# An antibody Fv against an aminotransferase domain

The starting design is an antibody Fv set against a helix and neighbouring loops of an aminotransferase class I/class II large domain-containing protein.

Target sequence: MVPLPVQNAMVAALSDESHVQQQSARYQNRRSILMPALTKSGFTIKHSEAGLYIWCTRNEDCWQSVDWFAALGVLVTPGSFYGDPSFIRIALTARDEQIKSVAERISA

Starting design: VH: QVQLVQSGAEVKKPGASVKVSCKASGYLSTVSTIHWVRQAPGQRLEWMGWISLKVDFARYSQKFQDRVTITRDTSTTTAYMELSSLRSEDTAVYYCALRDLDSPLNTFDIWGQGTMVTVSS VL: DIVMTQSPDSLAVSLGERATINCKSSQSLTGSNPSRIYLAWYQQKPGQPPNLLIYWASNRASGVPDRFSGSGSGTDFTLTISSLQAEDVAVYYCHQHKNPPSTFGGGTKVEIK

Binder residues carry H: or L: for the heavy or light chain, and target residues have no prefix. Numbering is sequential along each chain. All structures are computed, and every effect on binding reflects a prediction model's assessment of the interface, not a measurement.

The heavy chain covers the helix. H:V31, H:W50, H:F57 and H:L101 lie against its largely nonpolar stretch from D67 to L72, while H:R59 forms a salt bridge with D67. The light chain meets the start of the helix, at W63 and Q64, and the acidic loop before it, where L:R36 pairs with E60 and L:K98 with D61.

## The CDR1 loops at the rim

In step 1, with H:T30S/L:R36K, the binder's predicted hold on the target tightens. Position H:30 only grazes A71 and L72, before and after. In CDR-L1, the arginine's salt bridge to E60 gives way to a lysine that brushes N59 and E60, keeping a positive charge near the acidic loop. These contacts do not explain the gain. Both changes are carried forward.

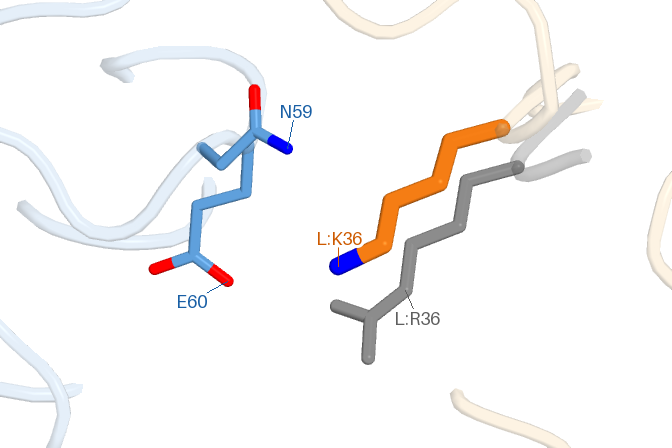
L:R36K beside N59 and E60, with the old side chain gray, the new one orange and target residues blue. Dashes in these pictures mark polar contacts in a single prediction; the text counts only contacts that most of the models share.

## The CDR3 loops against the helix

With H:L101I/L:P100G in step 2, the modelled complex seems much more loosely bound than the best design so far, and it has no reliable pose. H:L101 had rested on D67 and W68, and L:P100 on W63. Isoleucine branches closer to the backbone, while glycine removes proline's ring and rigidity, so either could spoil the fit.

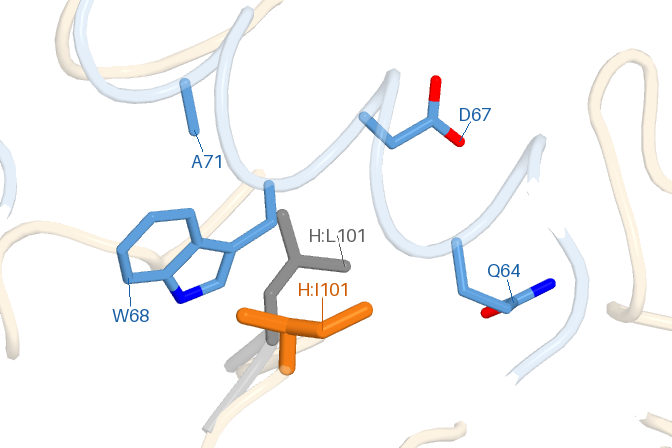
H:L101I laid onto the earlier pose, near Q64, D67, W68 and A71.

Step 3, H:R99G/L:S32T, is predicted to reduce affinity sharply, again leaving the placement uncertain. In the best design so far, H:R99 hydrogen-bonds to Q64 and pairs with D67, whereas L:S32 merely skims S86. Glycine can replace neither arginine interaction, making it the likelier cause.

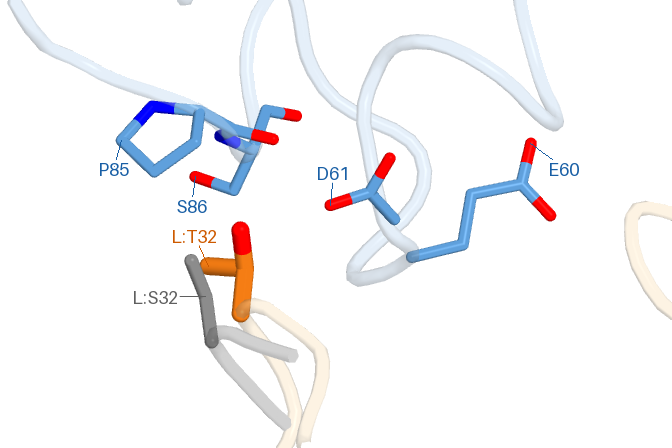
L:S32T laid onto the earlier pose, near E60, D61, P85 and S86.

## CDR-L1 and the target's loops

In step 4, L:S32N/L:K36N leaves the predicted hold about unchanged. L:N32 now rests against S86, and L:N36 trades lysine's light touch for a hydrogen bond to the backbone of N59. This edge seems to accept neutral polar side chains, but added contacts need not bring a gain. Neither change is kept.

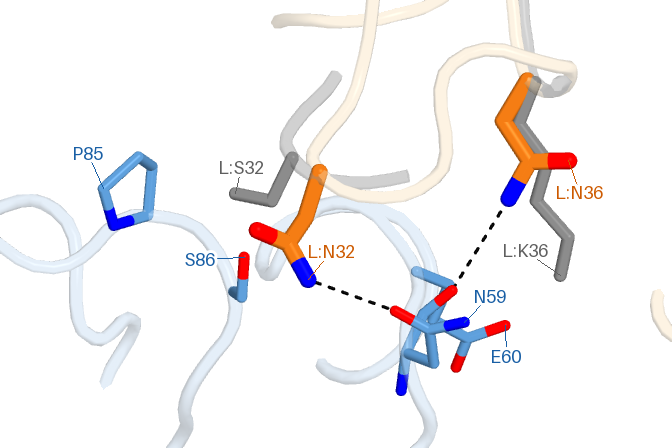
L:S32N/L:K36N with N59, E60, P85 and S86.

With H:S30D/H:F57I/L:S32N/L:H97Y in step 5, the complex is predicted to be far looser, and the model cannot settle on a pose. L:N32 was tolerated in step 4, so suspicion falls elsewhere. Isoleucine removes the ring that lay on A70 and L75, tyrosine enlarges a residue whose backbone bonded to Q64, and aspartate brings charge near A71 and L72.

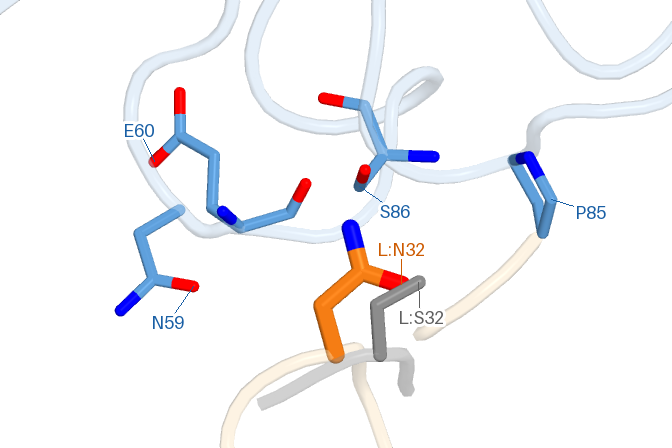
L:S32N laid onto the earlier pose, near N59, E60, P85 and S86.

## The helix face and its polar border

Step 6, H:V31L/L:Y38F, greatly lowers predicted affinity. Leucine still meets W68 and L72 but loses valine's contact with A71. Phenylalanine stays against D61 and Q64 but lacks the hydroxyl that bonded to the D61 backbone. Although H:F57 gains contact with G73, the H:D102–W68 and L:H97–Q64 hydrogen bonds and the L:K98–D61 salt bridge disappear. These conservative changes apparently shift the wider interface.

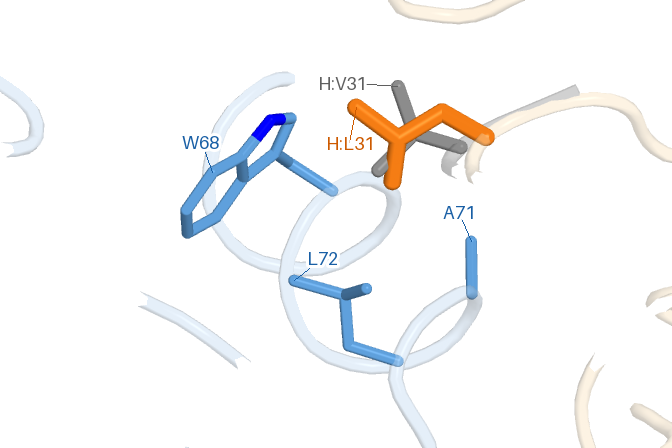
H:V31L against W68, A71 and L72.

In step 7, H:S30T/H:S52Y loosens the computed hold severely, and no dependable pose emerges. Threonine simply restores the starting residue, which points to the tyrosine. H:S52 had sat against A71 and bonded to its backbone, and a large ring probably cannot fit so close to the helix.

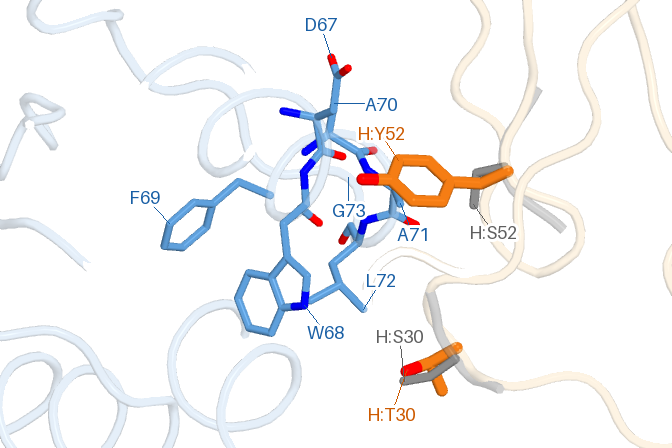
H:S30T/H:S52Y laid onto the earlier pose, along the target from D67 to G73.

With H:R59I/L:S32T in step 8, the modelled complex seems more loosely bound. Isoleucine makes no lasting target contact, so arginine's salt bridge to D67 is gone, and the L:K98–D61 bridge also lapses. The new packing of L:T32 on P85 and S86 evidently does not compensate. Its presence in a placed complex does strengthen the case against H:R99G in step 3.

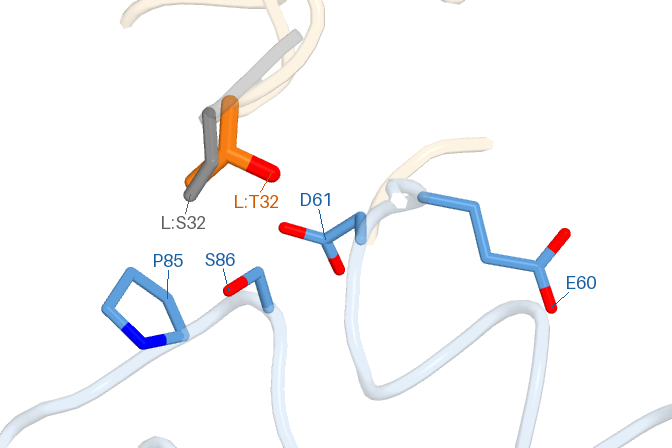
L:S32T with E60, D61, P85 and S86.

Step 9, H:R59D/H:D102E, is predicted to be strongly affinity-reducing. Aspartate puts a negative charge where arginine had paired with D67, and it makes no steady contact. In CDR-H3, glutamate keeps the charge of H:D102 but only brushes W68, losing the hydrogen bond. Its extra length may misplace the carboxylate.

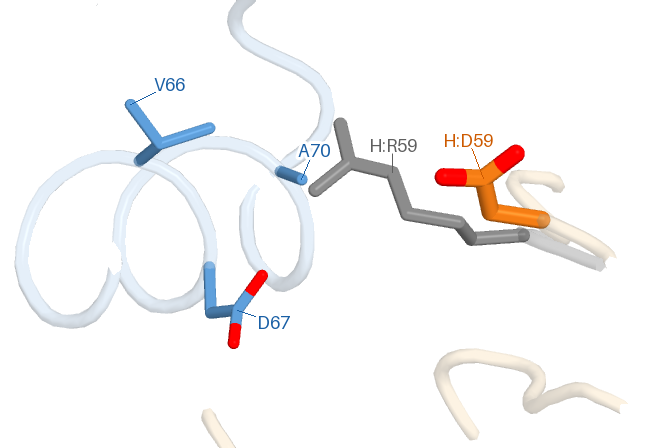
H:R59D facing V66, D67 and A70.

With H:S52N/H:L101F/L:S32R/L:P100V in step 10, the predicted hold weakens drastically and the pose becomes unreliable. Larger side chains replace H:S52 against A71, H:L101 against D67 and W68, and L:S32 near S86, while valine replaces the proline on W63. Crowding is plausible, but no single change can be blamed.

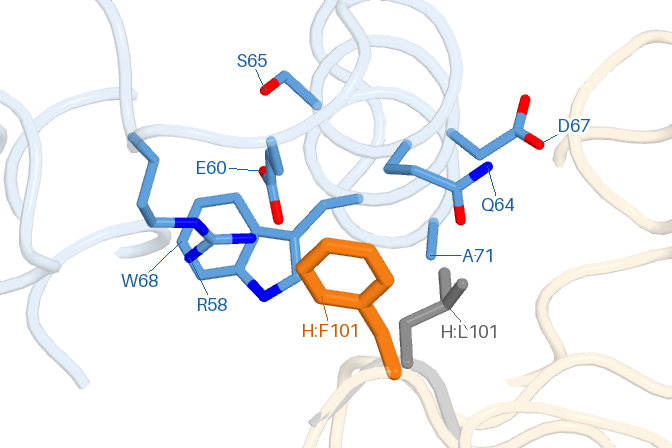
H:L101F laid onto the earlier pose, near Q64, D67, W68 and A71.

In step 11, with H:F57I/H:R59D/H:R99K/L:N99D, the computed complex seems much more loosely bound. H:I57 keeps A70 but no longer reaches L75. Both arginine salt bridges to D67 vanish, and H:K99 only grazes Q64, where arginine made a hydrogen bond. L:N99 had lightly touched D61 and W63, and its replacement sets a negative charge beside D61. L:K98 also loses its backbone bond to Q64. Together, the changes probably leave the binder poorly matched to this acidic surface.

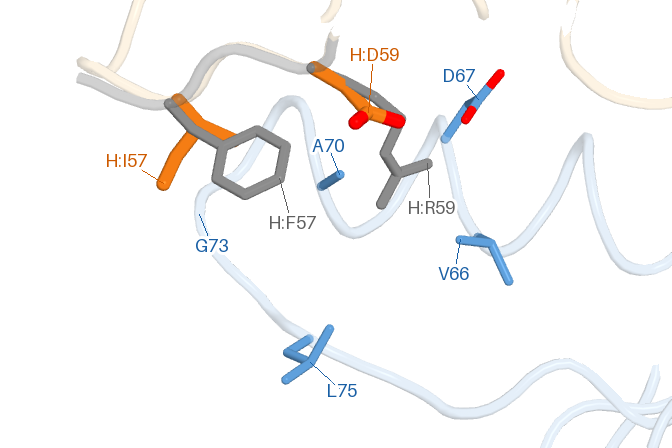
H:F57I/H:R59D with V66, D67, A70, G73 and L75.

## CDR-H2 and the edges of the site

Step 12, H:S52A/L:S32D, enhances predicted affinity. Alanine gives up serine's hydrogen bond but still packs on A71, suggesting that small size matters more here than the hydroxyl. L:D32 turns a glancing contact with S86 into a hydrogen bond, and L:K36 settles against E60. This aspartate has a donor to pair with, unlike those tried near D61 and D67. The changes share the credit, and both are carried forward.

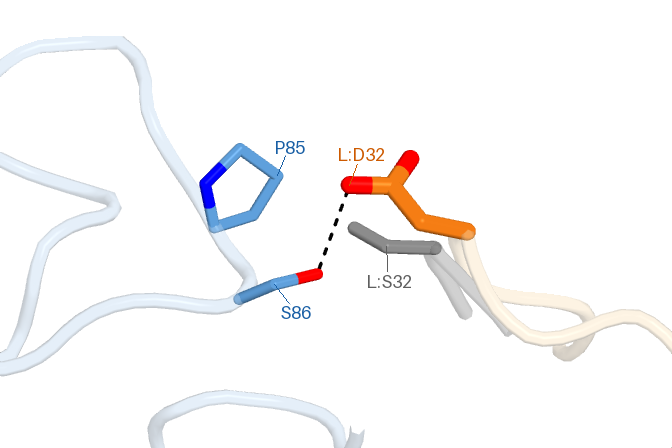
L:S32D beside P85 and S86.

With H:S30K/H:K54G/H:V55Y/L:N99S in step 13, the predicted hold tightens. Where serine scarcely reached the target, H:K30 lies along L72 and bonds to the backbone of A108. H:Y55 keeps valine's contacts with L72 and G73 and extends to R105. L:S99 now packs on W63, while H:54 has no steady contact as either lysine or glycine. Reaching the target's C-terminal end may explain the gain, though no change is isolated. All four join the best design so far.

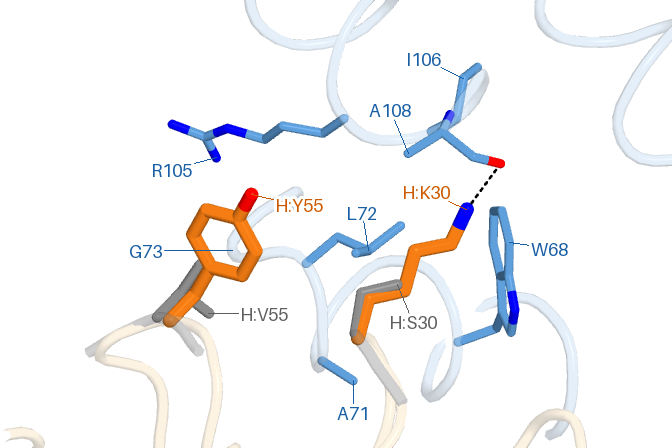
H:S30K/H:V55Y with W68, A71, L72, G73, R105, I106 and A108.

## The contacts around W68, D61 and L72

In step 14, with H:D102V/L:K98N, the modelled complex seems far more loosely bound. Valine cannot accept aspartate's hydrogen bond from W68 and barely meets the ring. L:N98 keeps the backbone bond to Q64 but exchanges the D61 salt bridge for a neutral hydrogen bond. H:K30 gains a bond to the R105 backbone, yet the H:V31–W68, H:L101–D67 and H:N106–Q64 contacts are lost, suggesting a less well seated centre.

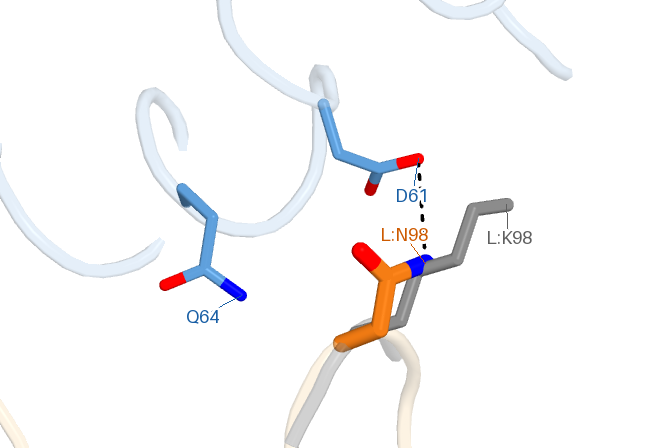
L:K98N with D61 and Q64.

Step 15, H:V31M/H:Y55H/H:F57Y/L:D32Y, cuts predicted affinity steeply and yields no trustworthy pose. Methionine lengthens the side chain against W68, A71 and L72, and histidine shrinks the ring that reached R105. Tyrosines add a hydroxyl near A70 and L75 and replace the carboxylate bonded to S86. Any of these could contribute.

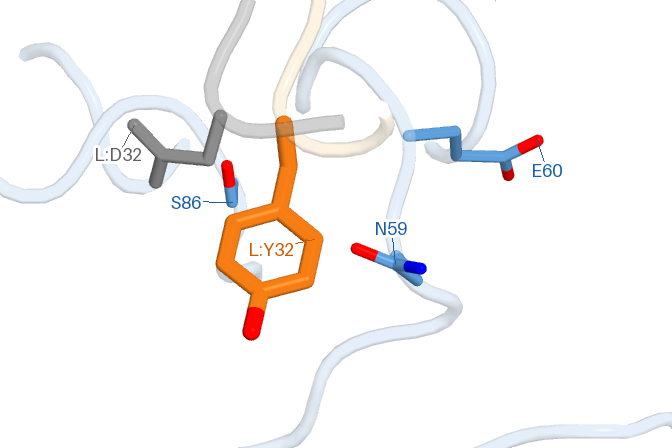
L:D32Y laid onto the earlier pose, near N59, E60 and S86.

## What this target wants from a binder

The best design overall comes from step 13. It carries H:T30K/H:S52A/H:K54G/H:V55Y/L:S32D/L:R36K/L:N99S, has a confidently modelled interface, and is predicted to bind far better than the start.

Final design: VH: QVQLVQSGAEVKKPGASVKVSCKASGYLSKVSTIHWVRQAPGQRLEWMGWIALGYDFARYSQKFQDRVTITRDTSTTTAYMELSSLRSEDTAVYYCALRDLDSPLNTFDIWGQGTMVTVSS VL: DIVMTQSPDSLAVSLGERATINCKSSQSLTGDNPSKIYLAWYQQKPGQPPNLLIYWASNRASGVPDRFSGSGSGTDFTLTISSLQAEDVAVYYCHQHKSPPSTFGGGTKVEIK

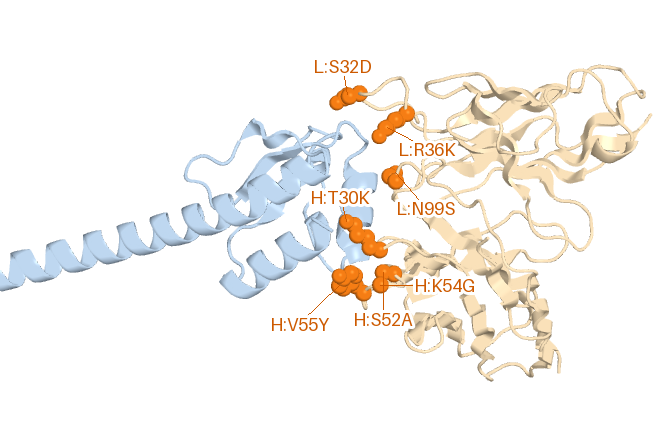
The whole final complex, with the target pale blue, the binder pale orange and side chains that differ from the start as orange spheres.

Since every step combines changes, preferences at single positions remain inferences. Along the helix, the predictions favor closely fitted nonpolar side chains: H:V31, H:F57, H:L101 and L:P100, alongside the untested H:W50, with a small residue at H:52 against A71.

Around that core, they favor positive charge at H:R59 for D67 and at L:K98 for D61. They also favor hydrogen bonds from H:R99 to Q64, between H:D102 and W68, and from L:Y38 to the D61 backbone. The rim offers more freedom, accommodating long side chains at H:30 and H:55 that reach the target's C-terminal end, an aspartate at L:32 for S86, a lysine at L:36 for E60 and a serine at L:99 by W63.

The predictions argue against bulk at H:52, acidic residues facing D61 or D67, and removing the central polar contacts. Even conservative substitutions against the helix deserve caution.